The surface covered by the binder, an antibody Fv of one heavy and one light variable domain, was a strongly basic patch on a YwbE family protein from Methanomicrobiaceae. Lysines and arginines from strands and loops surrounded a short helical stretch, with two histidines at one edge. Both the structures and the verdicts on binding given here were computed; none was measured.

The target sequence, possibly one domain of the protein, was: MPFITGEYGNNKTGIRISANQRNISVLSKIMKRKNKEMTTITDARQRSNITPGILVKIVLKKDQRSGKLTDGKVSEILTNSSYHPHGIKVRLSDGQVGRVKEIS

The starting antibody, numbered sequentially along each chain, was: VH: EVKLEESGGGLVQPGGSMKLSCAASGFTFSDYNMNWVRQSPEKGLEWVAEIGNDPDDPAIYYAESVKERFTILRDDSKSSVYLQMNSLRAEDTGIYYCSRIDRTYGSTLTPWLAVWGAGTTVTVSS VL: DIQMTQSPTSLSASVGETVTITCRTSENIGDDLTWYQQKQGKSPQVLVYNADTLEDGVPSRFSGSGSGTQYSLKINSLQPEDFGTYYCQHSKSDPMTFGGGTKLEIK

Predicted structure:
């Protein structure tokens, strides 16, 4: 499980090169996530890992620039394919729509 | 080596059209939002447009001064971003840079224009 | 649109001096501020992002500070390679806007 992969929205591949000074800040964010999401990271790009009712973090269309994630429960799965490289698109119970980046 | 290389600039008359290209290399292009920023002596640095990285539903933004005249496009299979410019005006003259904006999903770090190309010059002259 | 006002517009300084450039914003942008350096004939390069975080490879003589509506870039012990133009920029909201620039010239 890559600790600083693109799964964290990190330009981390580009950031690995440009992130020497940001390593401290990136590492603190990774440690915060590690404390919250221990053992394994379930792949949010696989449709089979997502069912209505589970808790997820999604990226909304308006947050594509910032990478801000929005918490919620899945109401509807909008991606038809079994896999999407940017994450499975869902609708949350509050009506918000976005691609899953984390499964809680 | 992370690189951005703009092309397609040149001289054009007012009312004309031009398409700029930006070829990216050295990073996973599909992970990033891409931007055009222009620079002129009169206005300095001016953000022009941004396209998000979601291939099916990218967030697209334009500066008010270029809205409805410019179209930003991307082709992830070619690791490229484009700027189609129509109805050009003298005030569109400048050096056009493409730029990769960096962010980290779920991070408190704010996005920033981390990588810039060398620029391509657009001159709109009657 | 968020207005970004840089001061001074230009300044002259000698190698070894310490200079401070300021950026004021028309509304609160939190930590959503980036400083760029542009040397003559080159494209801008990131110095500081997130208001106070140095980009990889930037010398520690550069530092960013501030929050809310007032931000500063400080350059300690100025070097010959530091002369050029400095820009602040916000990414708080659409549209992103830049300051007018501060030209730093050798005295």

In the starting model, the second heavy-chain loop (CDR-H2) supplied most of the negative charge. Heavy Glu50 paired with target Arg65, heavy Asp54 and Asp56 with target Arg99, and heavy Asp57 with target Lys61 and Lys89. The third heavy-chain loop (CDR-H3) lay along target residues 65 to 69, while light Tyr49 and heavy Trp112 reached target Arg22. In each trial, replacements were made in the best design so far, called the parent.

Trial 1 combined heavy p.Leu109Pro and p.Pro111Val, both in CDR-H3. Leu109 had no steady target contact; Pro111 packed against target Arg65 and Ser66. In the double variant, the binder's hold on the target was predicted to be weaker than in the parent, which was kept. Pro109 gained contact with target Ser66 and Lys68, and Val111 preserved the old packing, but heavy Tyr105 lost its contacts with target Val59 and Leu69. The shifted pose may have cost more nonpolar contact than Pro109 supplied.

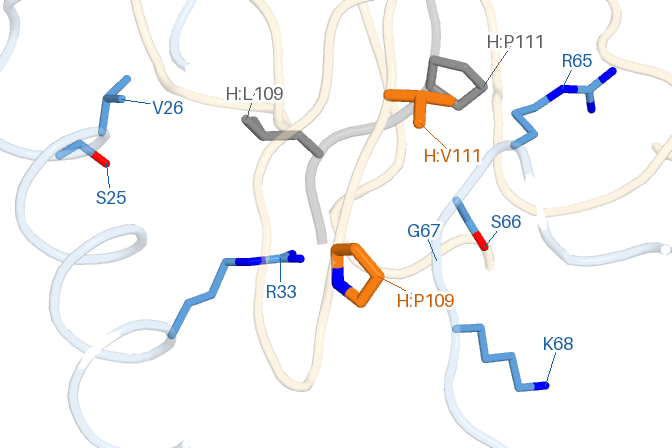
Close-up of heavy p.Leu109Pro and p.Pro111Val near target Arg65, Ser66, Gly67 and Lys68, with the old side chains gray, the new ones orange and the target's residues blue. Here and below, any dashes link polar atoms that lie close in one sampled model; some don't hold up in repeat predictions, and the text doesn't count them.

Trial 2 paired heavy p.Pro55Val in CDR-H2 with heavy p.Arg100Ile in CDR-H3. Pro55 packed on target His84 and His86; Arg100 had no steady contact. Swapping in the pair left the antibody a much weaker predicted binder of the target, and the parent stood. The model gave no reliable placement, so there were no new contacts to interpret. Loss of the positive charge at 100 may have mattered, but the contacts did not show how.

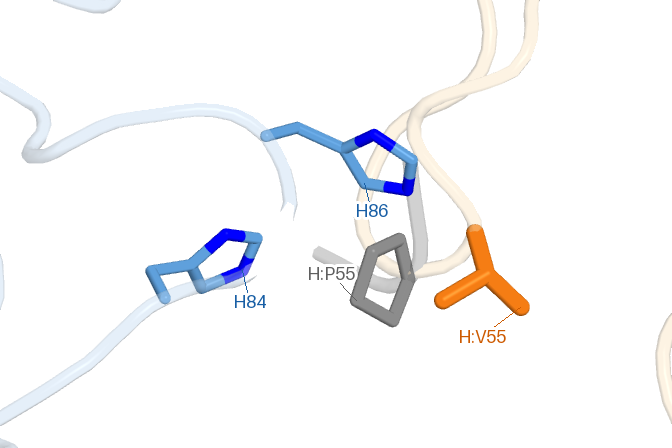
Close-up of heavy p.Pro55Val with target His84 and His86.

Trial 3 joined heavy p.Pro58Tyr in CDR-H2 to heavy p.Arg100Tyr in CDR-H3. Pro58 made only slight contact with target Lys61 and Gln64, and Arg100 again made none that was steady. With both tyrosines in place, engagement with the target was predicted to be severely impaired, and the parent was retained. No dependable interface was modelled. The added bulk of Tyr58 may have been hard to accommodate, although the two effects could not be separated.

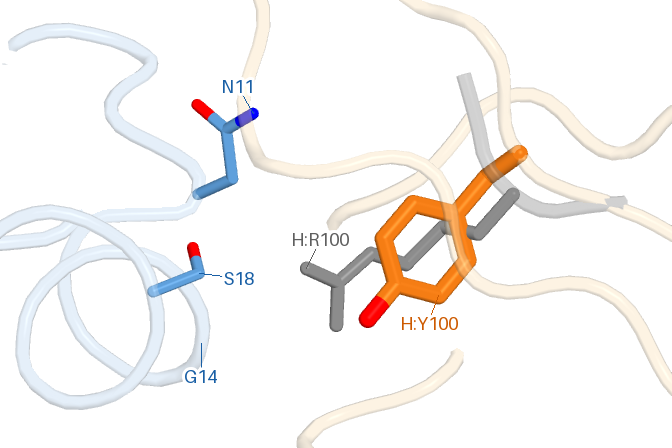
Close-up of heavy p.Arg100Tyr, the variant laid onto the earlier design's pose, with target Asn11, Gly14 and Ser18.

Trial 4 introduced heavy p.Tyr105Ser in CDR-H3 and light p.Tyr49Leu in the framework. Heavy Tyr105 packed on target Val59, Gly67, Leu69 and Lys101; light Tyr49 packed on target Arg22 and hydrogen-bonded to it. With these replacements, the predicted affinity fell sharply, and the parent was unchanged. The variant could not be docked with any confidence. Both replacements removed an aromatic ring, a plausible source of the loss.

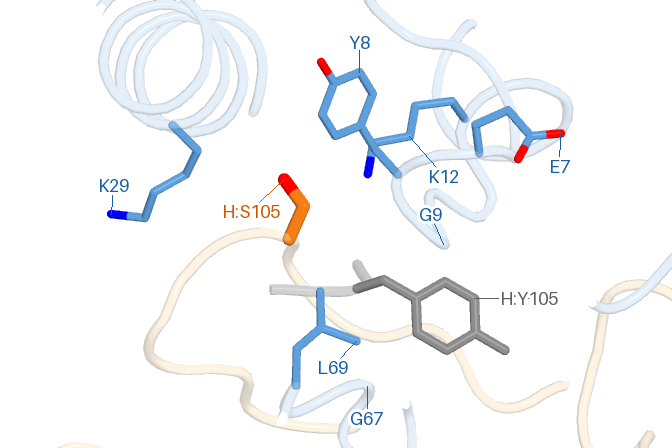
Close-up of heavy p.Tyr105Ser, the variant laid onto the earlier design's pose, with target Gly67 and Leu69 among the residues drawn.

Trial 5 tested heavy p.Asp56Val in CDR-H2 with light p.Tyr49Arg. Asp56 hydrogen-bonded to target His84 and formed a salt bridge with target Arg99, while light Tyr49 held target Arg22 as before. In this variant, the binder's hold on the target was predicted to be much weaker, and the parent stayed in place. No trustworthy pose emerged. Both changes made the charge match less favorable: one removed an acid facing a basic patch, and the other brought an arginine towards an arginine.

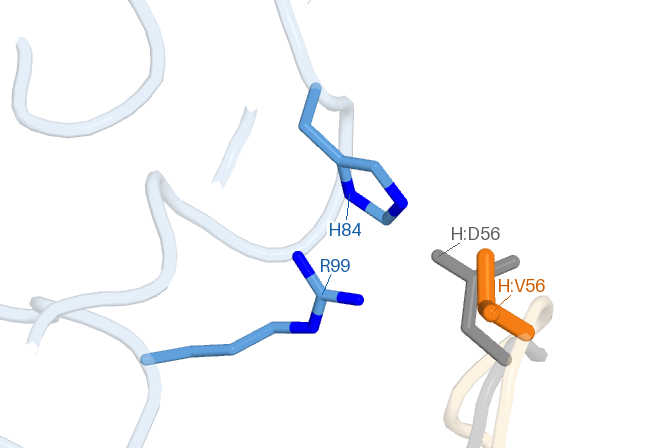
Close-up of heavy p.Asp56Val, the variant laid onto the earlier design's pose, with target His84 and Arg99.

Trial 6 made three replacements: heavy p.Asn53Tyr in CDR-H2, heavy p.Leu109Pro in CDR-H3 and light p.Glu55Gln in CDR-L2. Asn53 only grazed target Gln64 and His86; heavy Leu109 and light Glu55 had no steady contact. Swapping in all three left a far stronger predicted binder of the target, which became the new parent. Tyr53 now packed on target Gln64 and His86, and Pro109 on Ser66, Gly67 and Lys68, whereas light Gln55 still touched nothing steadily. The larger aromatic surface at 53 probably helped, but the trial did not isolate it.

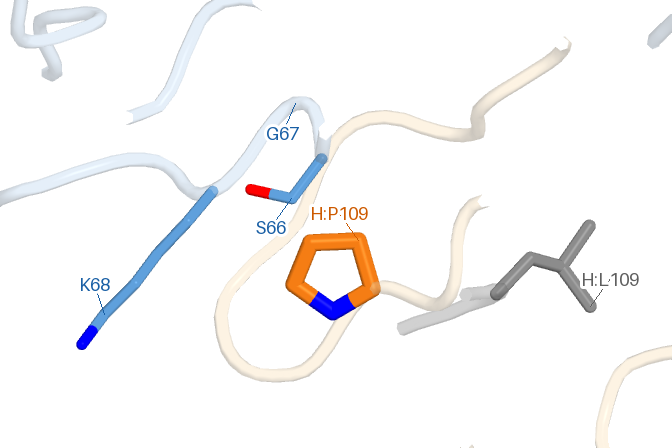
Close-up of heavy p.Leu109Pro, the old binder laid onto the new pose, with target Ser66, Gly67 and Lys68.

Trial 7 changed heavy p.Tyr53Asp and p.Tyr105Gly. Tyr53 packed on target Gln64 and His86, and Tyr105 on target Val59, Gly67, Leu69 and Lys101. With both tyrosines gone, engagement with the target was predicted to be impaired, so the parent was kept. Asp53 still packed on target His86 and gained a backbone hydrogen bond to it, but Gly105 made no steady contact. Lost aromatic packing was the likeliest reason.

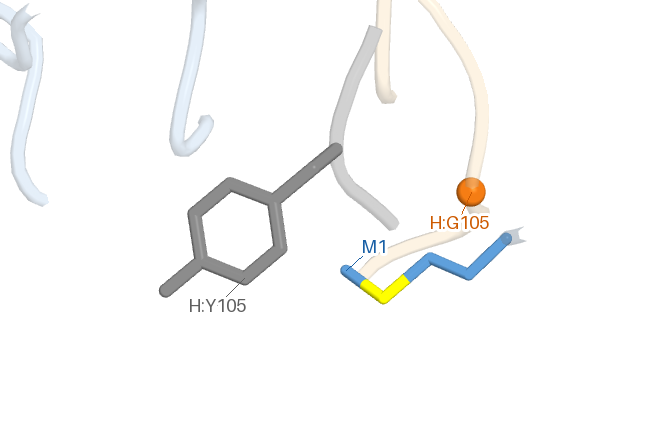
Close-up of heavy p.Tyr105Gly, the old binder laid onto the new pose, with target Met1.

Trial 8 replaced two CDR-H2 acids, by heavy p.Asp54Asn and p.Asp56Gln. Asp54 packed on target Arg99 and formed a salt bridge with it; Asp56 paired with the same arginine and hydrogen-bonded to target His84. With the two amides introduced, the predicted affinity fell steeply, and the parent remained. The model found no convincing interface. Amides are polar but uncharged, so neither could restore a salt bridge to Arg99.

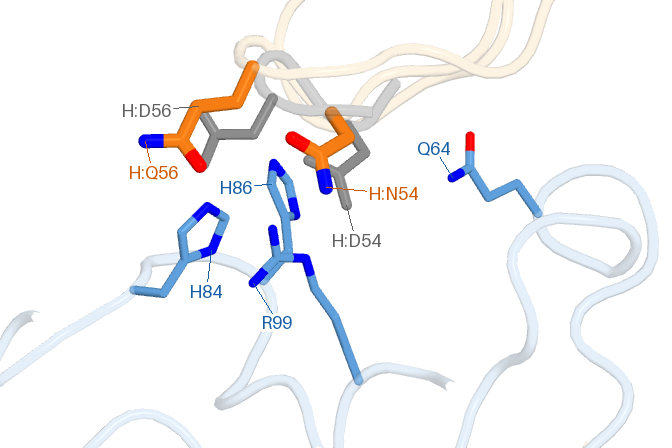
Close-up of heavy p.Asp54Asn and p.Asp56Gln, the variant laid onto the earlier design's pose, with target Gln64, His84, His86 and Arg99.

Trial 9 brought heavy p.Pro111Val together with heavy p.Ala114Gly, both in CDR-H3. Pro111 packed on target Arg65 and Ser66; Ala114 had no steady contact. In this variant, the binder's hold on the target was predicted to be stronger, and it became the parent. Val111 kept the same two contacts and Gly114 made none. As the pose shifted, the heavy Arg103 side chain gained a hydrogen bond to the backbone of target Ser66, while other contacts were lost; the balance did not clearly explain the gain.

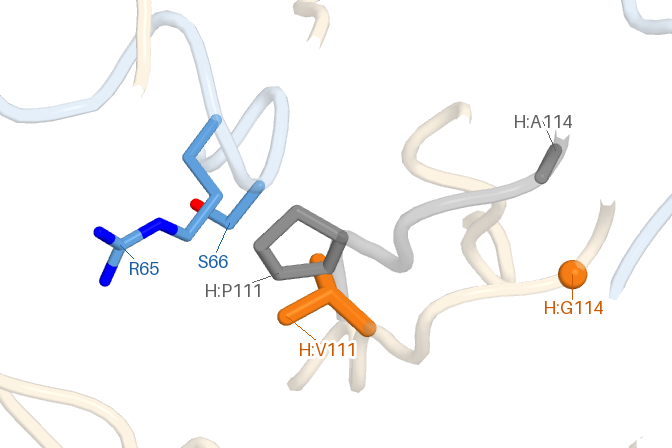
Close-up of heavy p.Pro111Val and p.Ala114Gly with target Arg65 and Ser66.

Trial 10 combined heavy p.Asn33Met in CDR-H1 with heavy p.Asp57Glu in CDR-H2. Asn33 lightly touched target Gln64 and Arg65. Asp57 formed salt bridges with target Lys61 and Lys89, and its backbone hydrogen-bonded to target Gln64. Swapping in the pair left a far weaker predicted binder, and the parent was retained. No firm pose was obtained. Since Glu57 kept the negative charge, the greater size of one or both new side chains was the more likely problem.

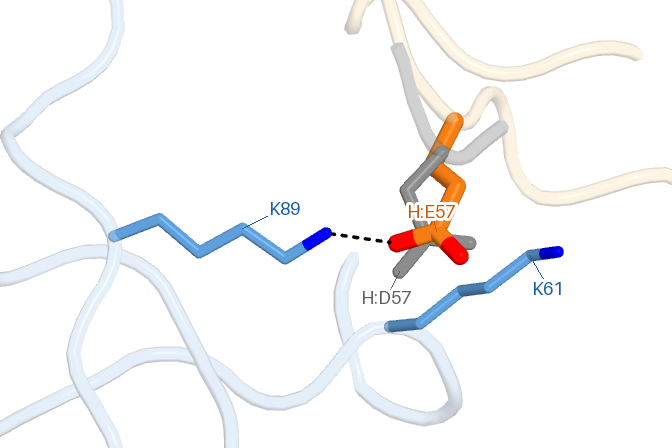
Close-up of heavy p.Asp57Glu with target Lys61 and Lys89.

Trial 11 introduced heavy p.Ser30Tyr in CDR-H1 and heavy p.Ala59Gly in CDR-H2. Ser30 brushed target His86; Ala59 packed on target Lys61 and Gln64, with a backbone hydrogen bond to Gln64. Engagement with the target was predicted to be impaired, and the parent stood. Tyr30 did pack on His86, and Gly59 kept the backbone bond but lost its packing. The missing methyl group at 59 may have outweighed the new aromatic contact.

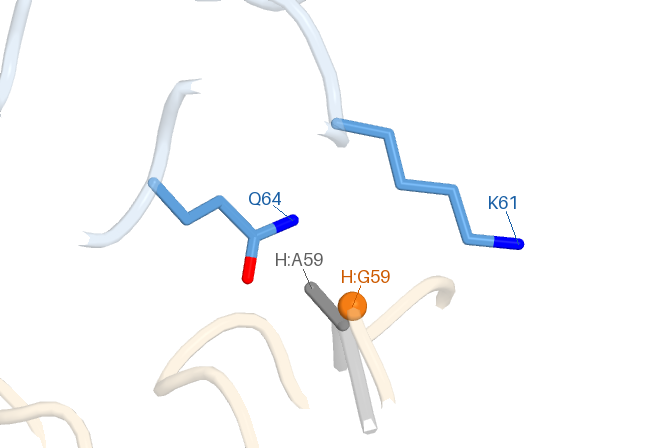
Close-up of heavy p.Ala59Gly with target Lys61 and Gln64.

Trial 12 made three heavy-chain replacements: p.Asn33Asp, p.Glu50Val and p.Asp56Gln. Asn33 touched target Gln64 and Arg65 lightly, Glu50 packed on and paired with target Arg65, and Asp56 bound target His84 and Arg99. With these introduced, the predicted affinity fell by a large margin, and the parent was kept. The computed complex was too uncertain to read. Loss of the acids at 50 and 56 probably weakened the charge match, and the new acid at 33 did not make up for it.

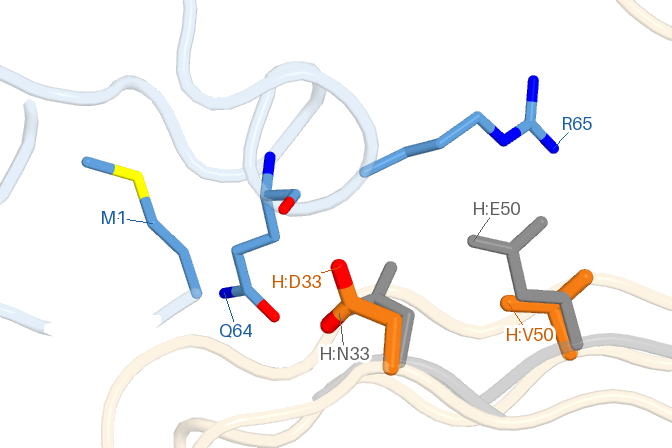
Close-up of heavy p.Asn33Asp and p.Glu50Val, the variant laid onto the earlier design's pose, with target Met1, Gln64 and Arg65.

Trial 13 paired heavy p.Asp57Tyr with light p.Ser93Trp in CDR-L3. Asp57 held target Lys61 and Lys89 through salt bridges and target Gln64 through its backbone; light Ser93 made slight contact with target Arg65. In this variant, the binder's hold on the target was predicted to be much weaker, so the parent did not change. Tyr57 packed on both lysines and kept the backbone bond, while light Trp93 made no steady contact. Packing alone probably could not replace two salt bridges.

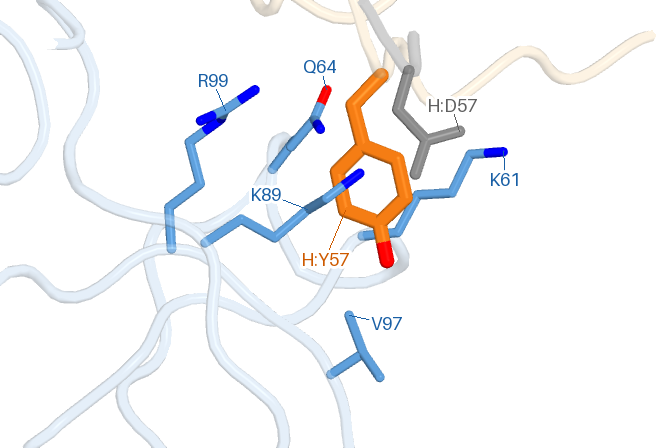
Close-up of heavy p.Asp57Tyr with target Lys61, Gln64, Lys89, Val97 and Arg99.

Trial 14 combined heavy p.Tyr32His in CDR-H1 with heavy p.Glu50Tyr in CDR-H2. Tyr32 had no steady target contact; Glu50 packed on target Arg65 and formed a salt bridge with it. Swapping in the two left a weaker predicted binder of the target, and the parent was retained. His32 still made no steady contact, and Tyr50 packed on Arg65 without the salt bridge. Loss of that charge pair was the simplest explanation.

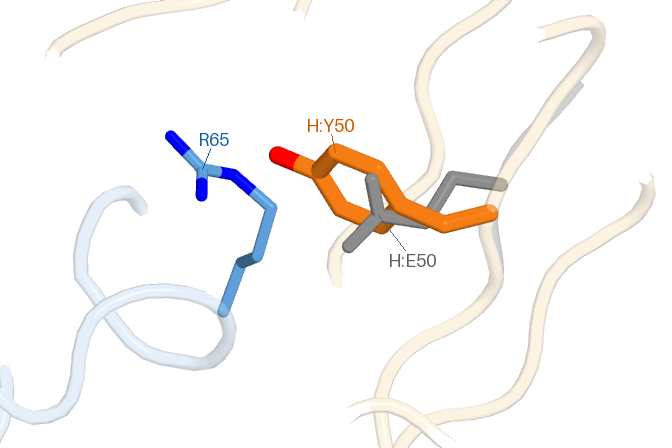
Close-up of heavy p.Glu50Tyr with target Arg65.

Trial 15 made heavy p.Val111Pro in CDR-H3 and light p.Ser91Ala in CDR-L3. Val111 packed on target Arg65 and Ser66; light Ser91 had no steady contact. With both introduced, engagement with the target was predicted to be enhanced, and the variant became the parent. Pro111 kept the same packing, and the backbone of light Ala91 hydrogen-bonded to target Arg65, although light Asp94 lost its salt bridge there. New backbone bonds, including one from heavy Ser107 to target Leu69, may have contributed.

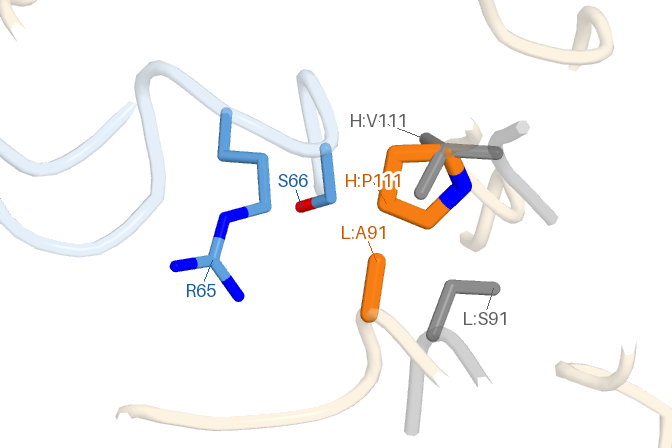
Close-up of heavy p.Val111Pro and light p.Ser91Ala with target Arg65 and Ser66.

The design from trial 15 was the best of the series, predicted to bind far better than the starting antibody. It differed from the start by heavy p.Asn53Tyr, p.Leu109Pro and p.Ala114Gly and light p.Glu55Gln and p.Ser91Ala; heavy position 111 was proline again.

The final antibody sequence was: VH: EVKLEESGGGLVQPGGSMKLSCAASGFTFSDYNMNWVRQSPEKGLEWVAEIGYDPDDPAIYYAESVKERFTILRDDSKSSVYLQMNSLRAEDTGIYYCSRIDRTYGSTPTPWLGVWGAGTTVTVSS VL: DIQMTQSPTSLSASVGETVTITCRTSENIGDDLTWYQQKQGKSPQVLVYNADTLQDGVPSRFSGSGSGTQYSLKINSLQPEDFGTYYCQHAKSDPMTFGGGTKLEIK

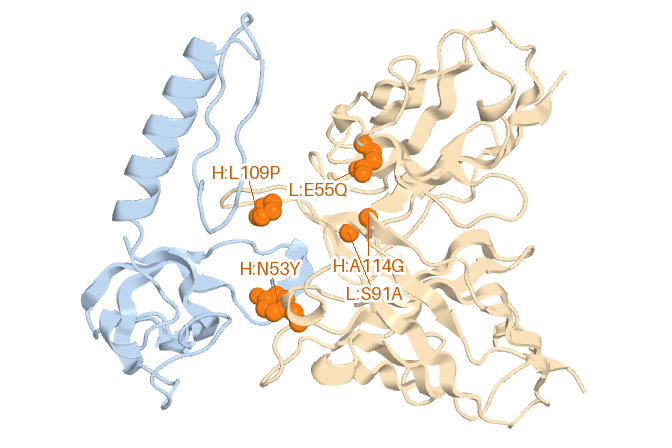
The whole final complex, with the target pale blue, the binder pale orange and the side chains that differ from the start shown as orange spheres.

Taken together, the predictions favored a binder that met this basic surface with well-placed acids. Heavy Glu50 faced target Arg65, heavy Asp54 and Asp56 faced Arg99, and heavy Asp57 faced Lys61 and Lys89. Every trial that removed one of these charges was predicted to do worse, though always alongside another replacement. Charge alone may not have sufficed at 57, where the longer glutamate also appeared in a failed pair. Heavy position 53 seemed to suit tyrosine, which packed on Gln64 and His86, and position 59 seemed to prefer alanine to glycine.

In CDR-H3, Pro109 offered useful packing on target residues 66 to 68, but its benefit depended on context, since it appeared in both a weaker and a much stronger variant. Proline and valine at 111 made the same contacts, and neither was clearly superior. Tyr105 was best left aromatic on the evidence of two weaker variants, although its packing was not among the steady contacts of the final model. Arg100 was also best left alone, for reasons the contacts did not reveal. In the light chain, small residues at 91 and 93 let the backbone reach Arg65. The changes to avoid were uncharged replacements for the CDR-H2 acids, bulky side chains at heavy 58 or light 93, and, more tentatively, added positive charge near target Arg22.